Biochemist: The target is the As/Sb reductase from Trypanosoma, possibly just one domain of it. Its sequence is: MPANYTYMDPSELVALLDDGERCASVAVIDCRDDDRAEGFIVGSVHFPSSSQLERRIHELAASLEEEGRTVIVFHCSFSQVRGPRAANRFAAALREKAICTLSVYVLRGGWNYFYAVYGVSRPELIVQ

The starting design is an antibody Fv: VH: EVQLQQSGPELVKPGASVKISCKASGYTFTSDYINWMKQSPEKSLEWIGEIDPDDGETTDNQKFKAKATLTVDKSSSTAYMQLKSLTSEDSAVYYCAREDLAYWGQGTSVTVSS VL: DIVLTQSPASLAVSLGQRATISCRASESIEHDGTVFLQWYQQKPGQPPKVLIYAGSLLISGVPARFSGSGSGTDFSLNIHPVEEDDIAMYFCQQLLELPYTFGGGTKLEIK

Here is the predicted structure of the unmutated complex.
């Protein structure tokens, strides 16, 4: 199936997070479970792929709309399987409800790459 | 610490079946896919399939569809692979893996001997 | 199925020198700027260990002397400088399309 999301580089995400106006419209969705305990991107939403995924996706979409989030960035440790699959399911749920105000992305390289680039140089973006 | 602990070596006769276990610990078992690989004596690696432990759904390599059956037991956090109608060509080391095939179990040697 | 062809099958390199291992895919394994290639190291009696994902990104804890490069269908793993601990088999693997497939492997030895 064609991907229903676009990849976003860590630098693009950081630029959005650093933007005083746009940061409020960005939501980072962390699909890790217990490996999130090693550290995570500040302000990210913990959305593990471990349960009633379809029901939880609808709840997530409703919450993000209510908060005015328009740029939704999914990731896992490597963003090769878990994150992309969650992003695709989320995008499909948006289509079913004819929601066109949320743009869906996957963070290229996942947590591993984000931390490699910014973990030391931008510690304020990380909660450990 | 995340661990995938596989069952021990199997020495079996042609035509028999074997069931290999892969016990997960250190993470939520239903949060990630379990993949299975075969490594032949000449060191070639083949992907057998994957299972979603949350609902038990599988995606199988067509080459192994008649040979291997993947299942899970949520209560014991264990994935299983059953190999049936064994022949000498099934003699290999079998691995389970998770997280984009980044974390692998220690392997289970299966030897089919007449 | 996407076929991955590794070369050479065997490689002997002096300590401190560079080892280069090639992986060629039968069709592109790159999509939307993301490369779907992993490199593994396998020592005797051990499972494969992933070193590099997404073609060029290092797994946490892997020394920087390992590097991956390439795009489209042509990829390389470089080890520089080669150390004694690097004696192993090396495999590439694609994650773009099911069934996932592996290269045939390259044995690295120290001469």
């Amino acid at each position: 199936m064609p991907a229903n999301y676009t990849y976003m580089d860590p630098s693009e995400l950081v630029a959005l997070l650093d933007d005083g106006e746009r940061c409020a419209s960005v939501a980072v969705i962390d699909c890790r479970d217990d490996d999130r305990a090693e550290g995570f991107i500040v302000g990210s939403v913990h959305f593990p792929s471990s349960s009633q995924l379809e029901r939880r996706i609808h709840e997530l979409a409703a919450s993000l709309e209510e908060e005015g989030r328009t740029v939704i960035v999914f990731h896992c440790s490597f963003s090769q399987v878990r994150g992309p699959r969650a992003a695709n399911r989320f995008a499909a749920a948006l289509r079913e409800k004819a929601i066109c105000t949320l743009s869906v992305y996957v963070l290229r390289g996942g947590w591993n790459y984000f931390y490699a680039v910014y973990g030391v140089s931008r510690p304020e973006l990380i909660v450990q | 610490e995340v661990q995938l602990q596989q069952s021990g070596p199997e020495l079996v006769k042609p035509g028999a079946s074997v069931k290999i276990s892969c016990k997960a610990s250190g993470y939520t078992f239903t949060s990630d896919y379990i993949n299975w690989m075969k490594q032949s004596p000449e060191k070639s690696l083949e992907w057998i399939g994957e299972i979603d432990p949350d609902d038990g759904e599988t995606t199988d390599n067509q080459k192994f569809k008649a040979k291997a059956t993947l299942t899970v037991d949520k209560s014991s956090s264990t994935a299983y692979m059953q190999l049936k109608s064994l022949t000498s060509e099934d003699s290999a080391v079998y691995y389970c893996a998770r997280e984009d095939l980044a974390y692998w179990g220690q392997g289970t040697s299966v030897t089919v001997s007449s | 199925d996407i076929v991955l062809t590794q070369s050479p099958a065997s490689l002997a390199v002096s300590l401190g020198q560079r080892a280069t291992i090639s992986c060629r895919a039968s069709e592109s394994i790159e999509h939307d700027g993301t490369v779907f290639l992993q490199w593994y190291q396998q020592k005797p009696g051990q499972p494969p260990k992933v070193l590099i994902y997404a073609g060029s990104l290092l797994i946490s804890g892997v020394p920087a002397r390992f590097s991956g490069s390439g795009s489209g269908t042509d990829f390389s793993l470089n080890i520089h400088p080669v150390e004694e601990d690097d004696i192993a088999m090396y495999f590439c693997q694609q994650l773009l399309e099911l069934p996932y497939t592996f290269g045939g492997g390259t044995k690295l030895e120290i001469k």

Where is the site?

Structural biologist: It spans the N-terminal segment, loops around Asp33 and Ser50, the stretch from Ser77 to Arg89, and Arg108 to Tyr113. Numbering is sequential along each chain, and residues without a VH or VL label belong to the target. All structures and binding effects here are computed, not measured.

Biochemist: What does VH D32S do?

Structural biologist: Predicted binding is essentially unchanged, so the starting design remains the baseline. VH Asp32 rests against Arg82, which the smaller serine only grazes. VH Glu99 gains a salt bridge to Arg85 but loses its hydrogen bond to Ser77, so the changes may cancel.

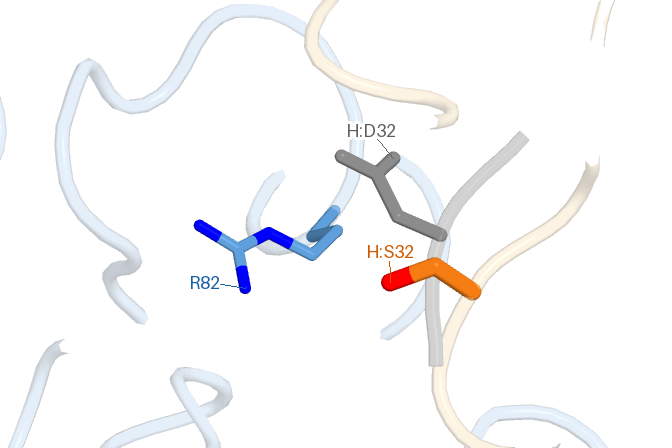
VH D32S beside Arg82, with the old side chain gray, the new one orange and target residues blue. Throughout, dashed lines are the polar contacts of just the one model drawn; the text counts only contacts that most of the models share.

Biochemist: And VH Y33W?

Structural biologist: It performs about as well as the baseline in silico and is not kept. Tyrosine hydrogen-bonds to Arg85, while the broader tryptophan lies against Ser50, Arg82 and Arg85 without that bond. VH Glu99 also loses its salt bridge to Arg82. Extra surface contact seems merely to offset the lost polar interactions.

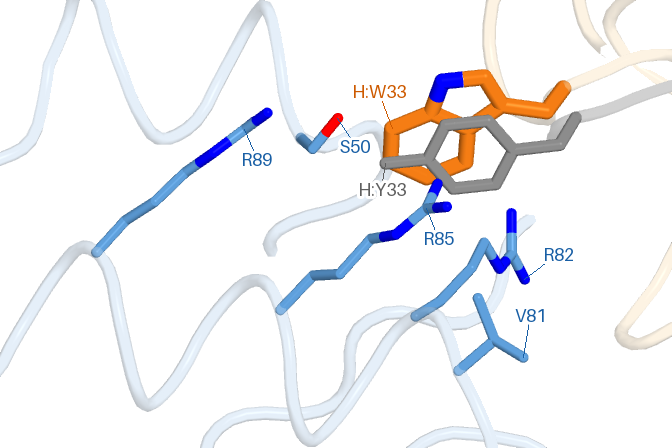
VH Y33W with Ser50, Val81, Arg82, Arg85 and Arg89.

Biochemist: What about VL D32S/V35N, both in CDR-L1?

Structural biologist: That candidate is predicted to bind more tightly and becomes the baseline. VL Ser32 keeps the aspartate's hydrogen bonds to the Tyr7 backbone and to Arg108, and adds contact with Thr6. Neighboring VL His31 now meets Tyr5 and Tyr7, bonding to the Tyr5 backbone. VL position 35 hardly reaches Gln80 either way. A small, neutral residue may let the loop settle against the N-terminal segment, though neither substitution is isolated.

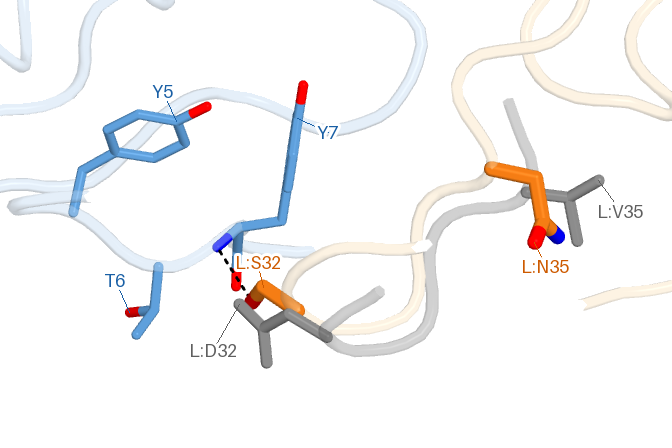
VL D32S/V35N with Tyr5, Thr6 and Tyr7.

Biochemist: How does VH D54E/R98Y compare?

Structural biologist: Predicted binding stays about level, and the baseline stands. VH Glu54 touches Ser50 and Ser51 but lacks the aspartate's hydrogen bond to Ser51. VH Arg98 pairs with Asp34 while sitting near the like-charged Arg82, and tyrosine does neither. Relieving that repulsion, along with a new salt bridge from VH Asp32 to Arg82, may balance the losses.

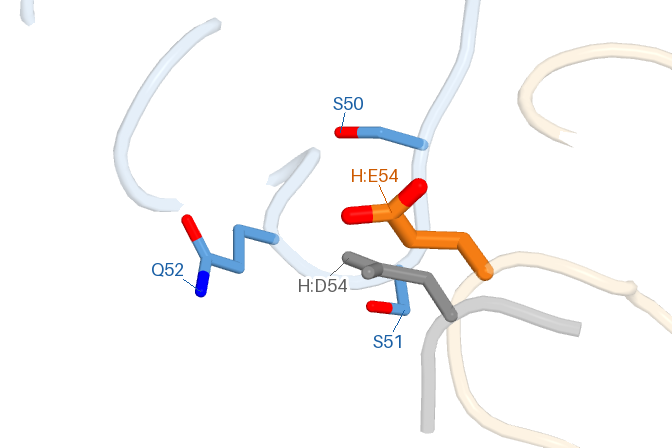
VH D54E with Ser50, Ser51 and Gln52.

Biochemist: Take VL G33I/L98R next.

Structural biologist: It underperforms in silico and is dropped. The backbone of VL Gly33 hydrogen-bonds to Arg108, whereas isoleucine only leans on it. VL Arg98 makes no lasting contact where leucine brushes Arg85, and the salt bridges from VH Glu50 to Arg85 and VH Arg98 to Asp34 disappear. Either bulk in place of glycine or positive charge near Arg85 could be responsible.

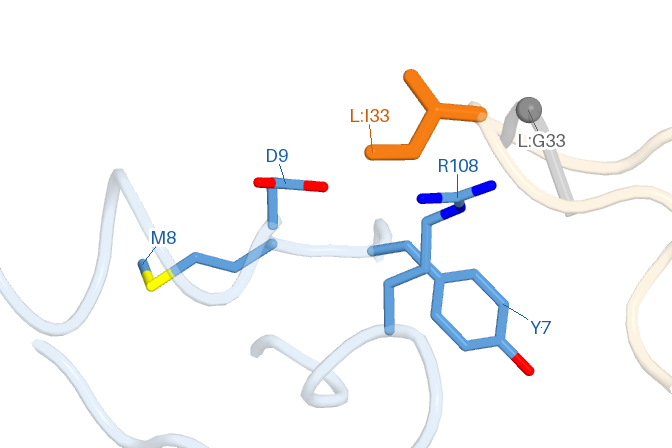
VL G33I with Tyr7, Met8, Asp9 and Arg108.

Biochemist: What happens with VH Y27L/VL F36W?

Structural biologist: Predicted binding is reduced, so neither is kept. Leucine gives up most of VH Tyr27's contact with Asp34. VL Phe36 sits against Tyr7 and Gln80, but tryptophan trades Tyr7 for Pro84, and VL His31 loses its bond to Tyr5. The larger ring may unsettle CDR-L1, although the VH substitution could matter as much.

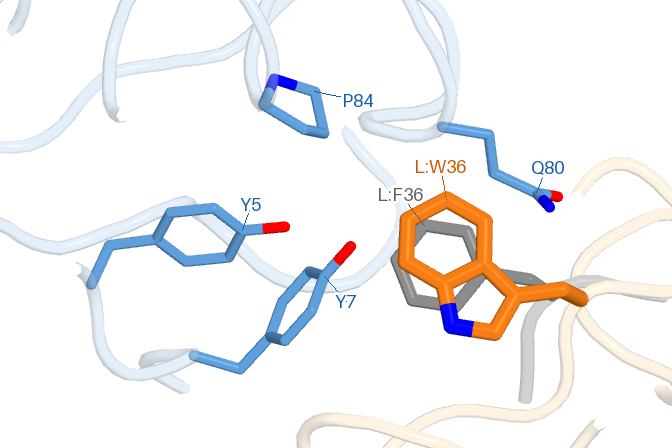
VL F36W with Tyr5, Tyr7, Gln80 and Pro84.

Biochemist: And VH S31N/VL I59V?

Structural biologist: This pair outperforms the baseline in silico and replaces it. In CDR-H1, VH Asn31 retains serine's hydrogen bond to Asp33 and also reaches Pro48. In CDR-L2, VL Val59 touches Phe78 as isoleucine does. The longer polar side chain may fill its space better, but credit cannot be divided, and some contacts are lost, including VL Tyr100's bond to Arg85.

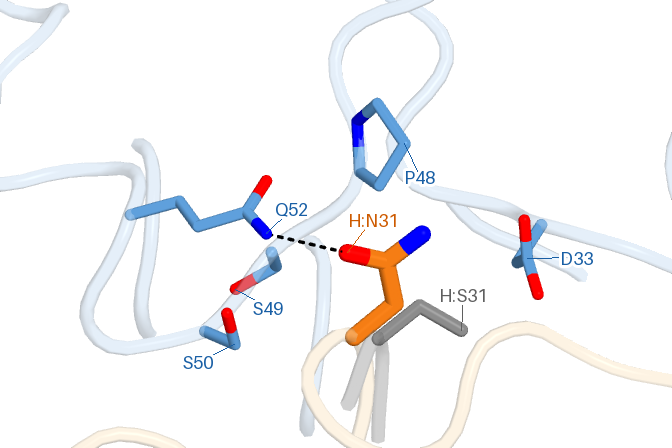
VH S31N with Asp33, Pro48, Ser49, Ser50 and Gln52.

Biochemist: What does VL V59F do by itself?

Structural biologist: It is predicted to bind far more weakly, so valine stays. Phenylalanine still contacts Phe78, but VH Val2, VH Tyr27 and VH Arg98 all lose hold of Asp34. Since isoleucine and valine both fit here, I infer that the ring is too bulky and shifts the Fv.

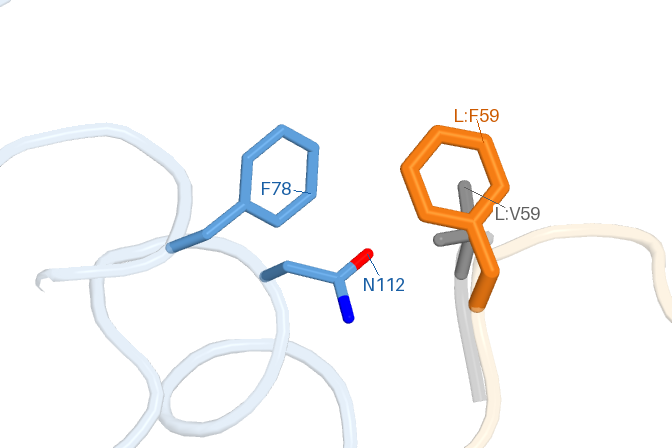
VL V59F with Phe78 and Asn112.

Biochemist: And VL N35S?

Structural biologist: Predicted binding is about the same, and asparagine stays. Both residues only skim Gln80, as the original valine does, suggesting that this position contributes little directly.

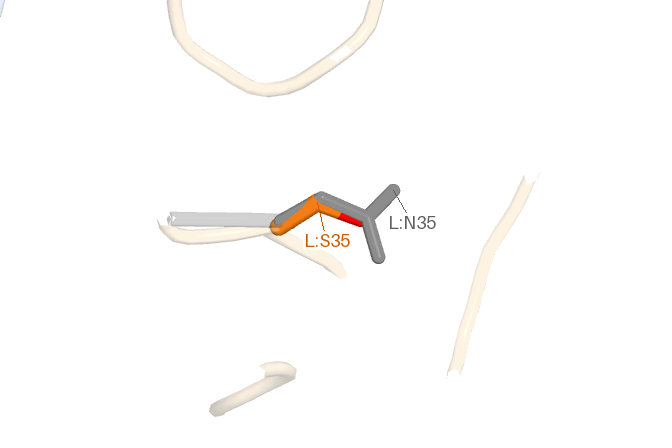
VL N35S, with no target residue close enough to be drawn.

Biochemist: How does VH D100P/VL T34D fare?

Structural biologist: It is predicted to bind more weakly and is set aside. In CDR-H3, proline exchanges VH Asp100's salt bridge to Arg82 for nonpolar contact with Phe78 and Val81. VL Asp34 turns threonine's hydrogen bond to Arg108 into a salt bridge and bonds to Gln80. Those gains apparently fall short, as VH Glu50 also parts from Arg85 and VL His31 loses its Tyr5 bond.

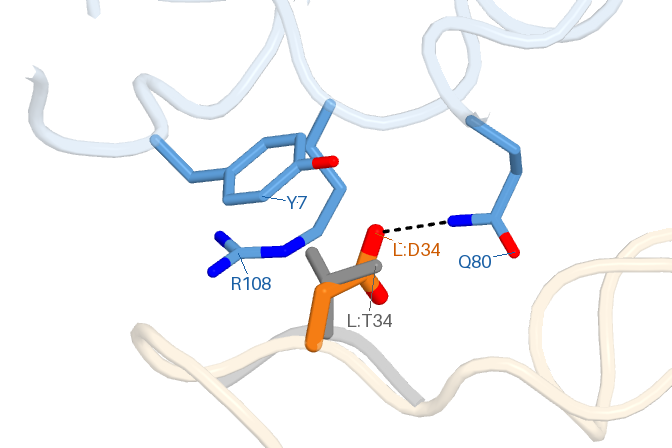
VL T34D with Tyr7, Gln80 and Arg108.

Biochemist: What about VH T30Q/VL L57Q?

Structural biologist: Predicted binding is reduced, leaving the baseline in place. VH Thr30 has a backbone hydrogen bond to Ser50, while glutamine merely brushes Ser49, Ser50 and Ser51. VL Gln57 still meets Tyr113, but a polar amide may suit that ring less well than leucine does. Either substitution could account for the drop.

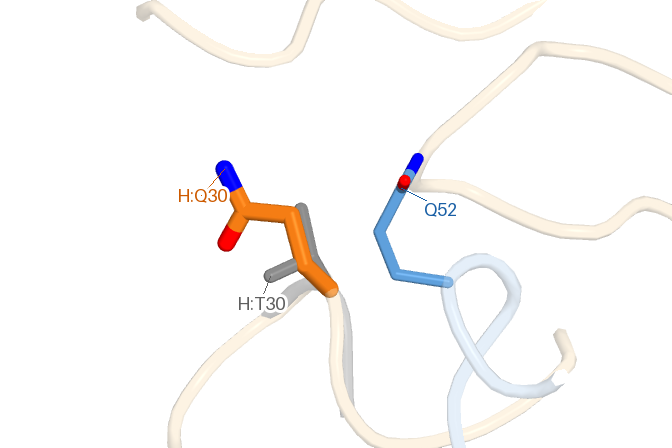
VH T30Q with Gln52.

Biochemist: What comes of VH A102D?

Structural biologist: Predicted binding is improved, and this becomes the baseline. Alanine and aspartate both contact Phe78, and nothing is gained elsewhere, while VH Val2 loses Asp34 and VH Thr28 its bond to Asp33. The contacts do not explain the gain. Negative charge might suit the arginine-rich surface, but that is conjecture.

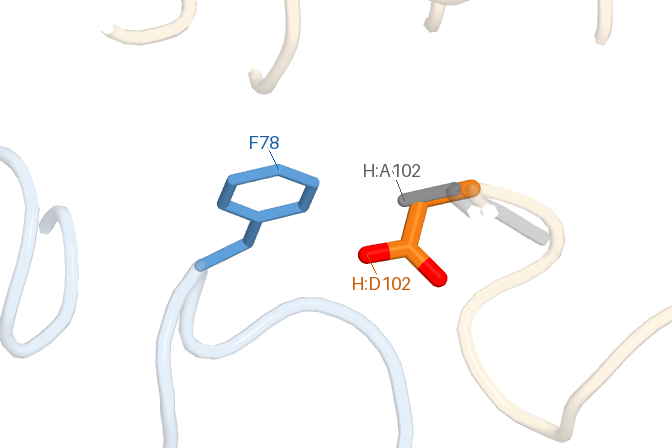
VH A102D with Phe78.

Biochemist: And VH Y33M/VL Y53I?

Structural biologist: That candidate underperforms by a wide margin in silico and is discarded. VL Tyr53, a framework residue, hydrogen-bonds to Asn112 and the backbones of Gly109 and Tyr113. Isoleucine still touches Phe78 and Gly109 but cannot make those bonds. Methionine loses VH Tyr33's contact with Ser50 and bond to Arg89, and scarcely reaches Arg85. Both losses plausibly contribute.

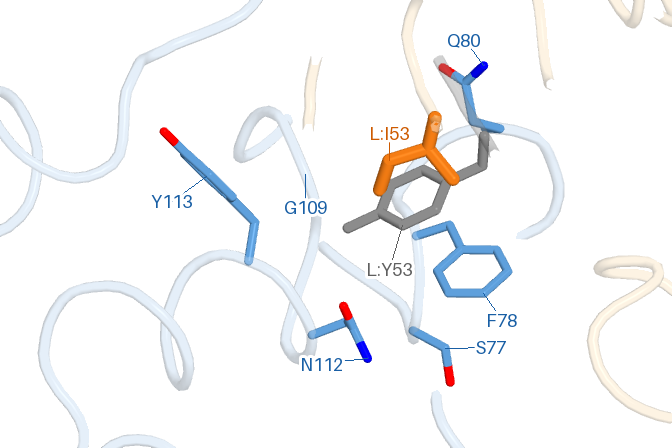
VL Y53I with Ser77, Phe78, Gln80, Gly109, Asn112 and Tyr113.

Biochemist: How about VL S32M/Y53H?

Structural biologist: Predicted binding is greatly reduced, and the baseline holds. Histidine, like isoleucine, retains Phe78 and Gly109 without tyrosine's hydrogen bonds, perhaps because it is too short. VL Met32 lies against Ala3, Tyr5 and Thr6, giving up serine's bonds to Tyr7 and Arg108, and VL His31 leaves Tyr5. With both regions disturbed, neither substitution takes sole blame.

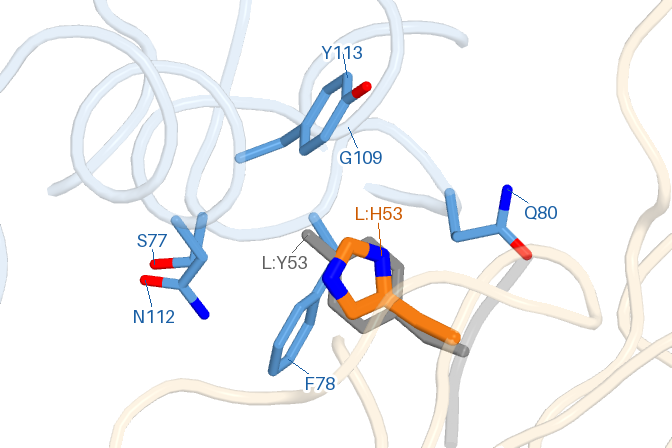
VL Y53H with Ser77, Phe78, Gln80, Gly109, Asn112 and Tyr113.

Biochemist: And VH T30V/VL T34R?

Structural biologist: It is predicted to bind much more weakly and is not kept. Valine, like glutamine, loses VH Thr30's backbone bond to Ser50. VL Arg34 bonds to Tyr7 and the Ser79 backbone but abandons Arg108, and VL His31 again leaves Tyr5. Both charged replacements for VL Thr34 coincide with losing that Tyr5 bond, so threonine's compact shape may matter, though neither is isolated.

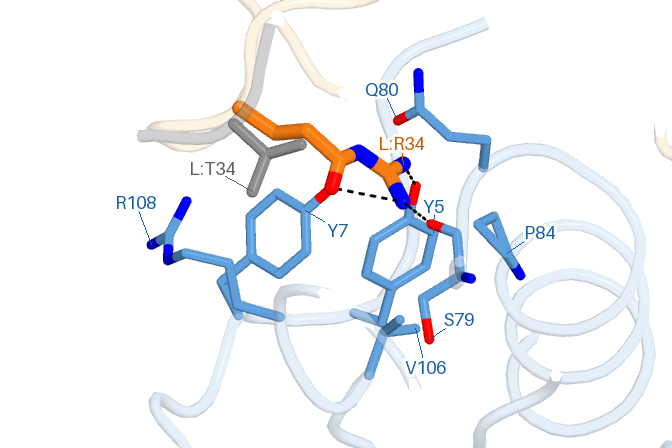
VL T34R with Tyr5, Tyr7, Ser79, Gln80, Pro84, Val106 and Arg108.

Biochemist: Which design is best overall?

Structural biologist: The one carrying VH S31N/A102D and VL D32S/V35N/I59V. It far outperforms the starting design in silico, and its interface is predicted with confidence. Its sequence is: VH: EVQLQQSGPELVKPGASVKISCKASGYTFTNDYINWMKQSPEKSLEWIGEIDPDDGETTDNQKFKAKATLTVDKSSSTAYMQLKSLTSEDSAVYYCAREDLDYWGQGTSVTVSS VL: DIVLTQSPASLAVSLGQRATISCRASESIEHSGTNFLQWYQQKPGQPPKVLIYAGSLLVSGVPARFSGSGSGTDFSLNIHPVEEDDIAMYFCQQLLELPYTFGGGTKLEIK

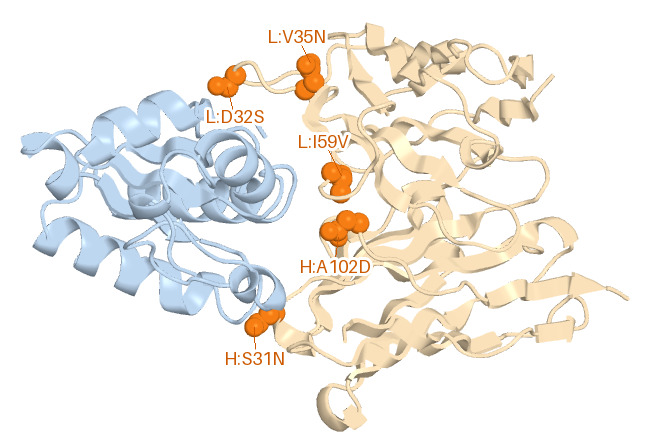
The final complex, with the target pale blue, the binder pale orange and side chains that differ from the start as orange spheres.

Biochemist: So what does this target want from a binder?

Structural biologist: The predictions favor acidic residues facing its arginines, with VH Asp100 at Arg82 and VH Glu50 and VH Glu99 at Arg85. They favor an aromatic residue at VH position 33, and polar VH Thr30 and VH Asn31 along the loops bearing Asp33 and Ser50. Aspartate at VH position 102 is the only gain traced to a single substitution.

In VL, they favor compact Ser32, Gly33 and Thr34 against the target's Tyr7 and Arg108, with VL His31 and VL Phe36 alongside. VL Tyr53 supplies both a ring for Phe78 and hydrogen bonding around Asn112, while VL position 59 suits a modest aliphatic side chain. VL position 35 appears tolerant.

The clearest thing to avoid is a bulky ring at VL position 59. With less certainty, because those substitutions come in pairs, the predictions disfavor replacing VL Tyr53 or VH Thr30, enlarging the CDR-L1 contact residues, and giving up salt bridges to Arg82 and Arg85 with nothing to compensate.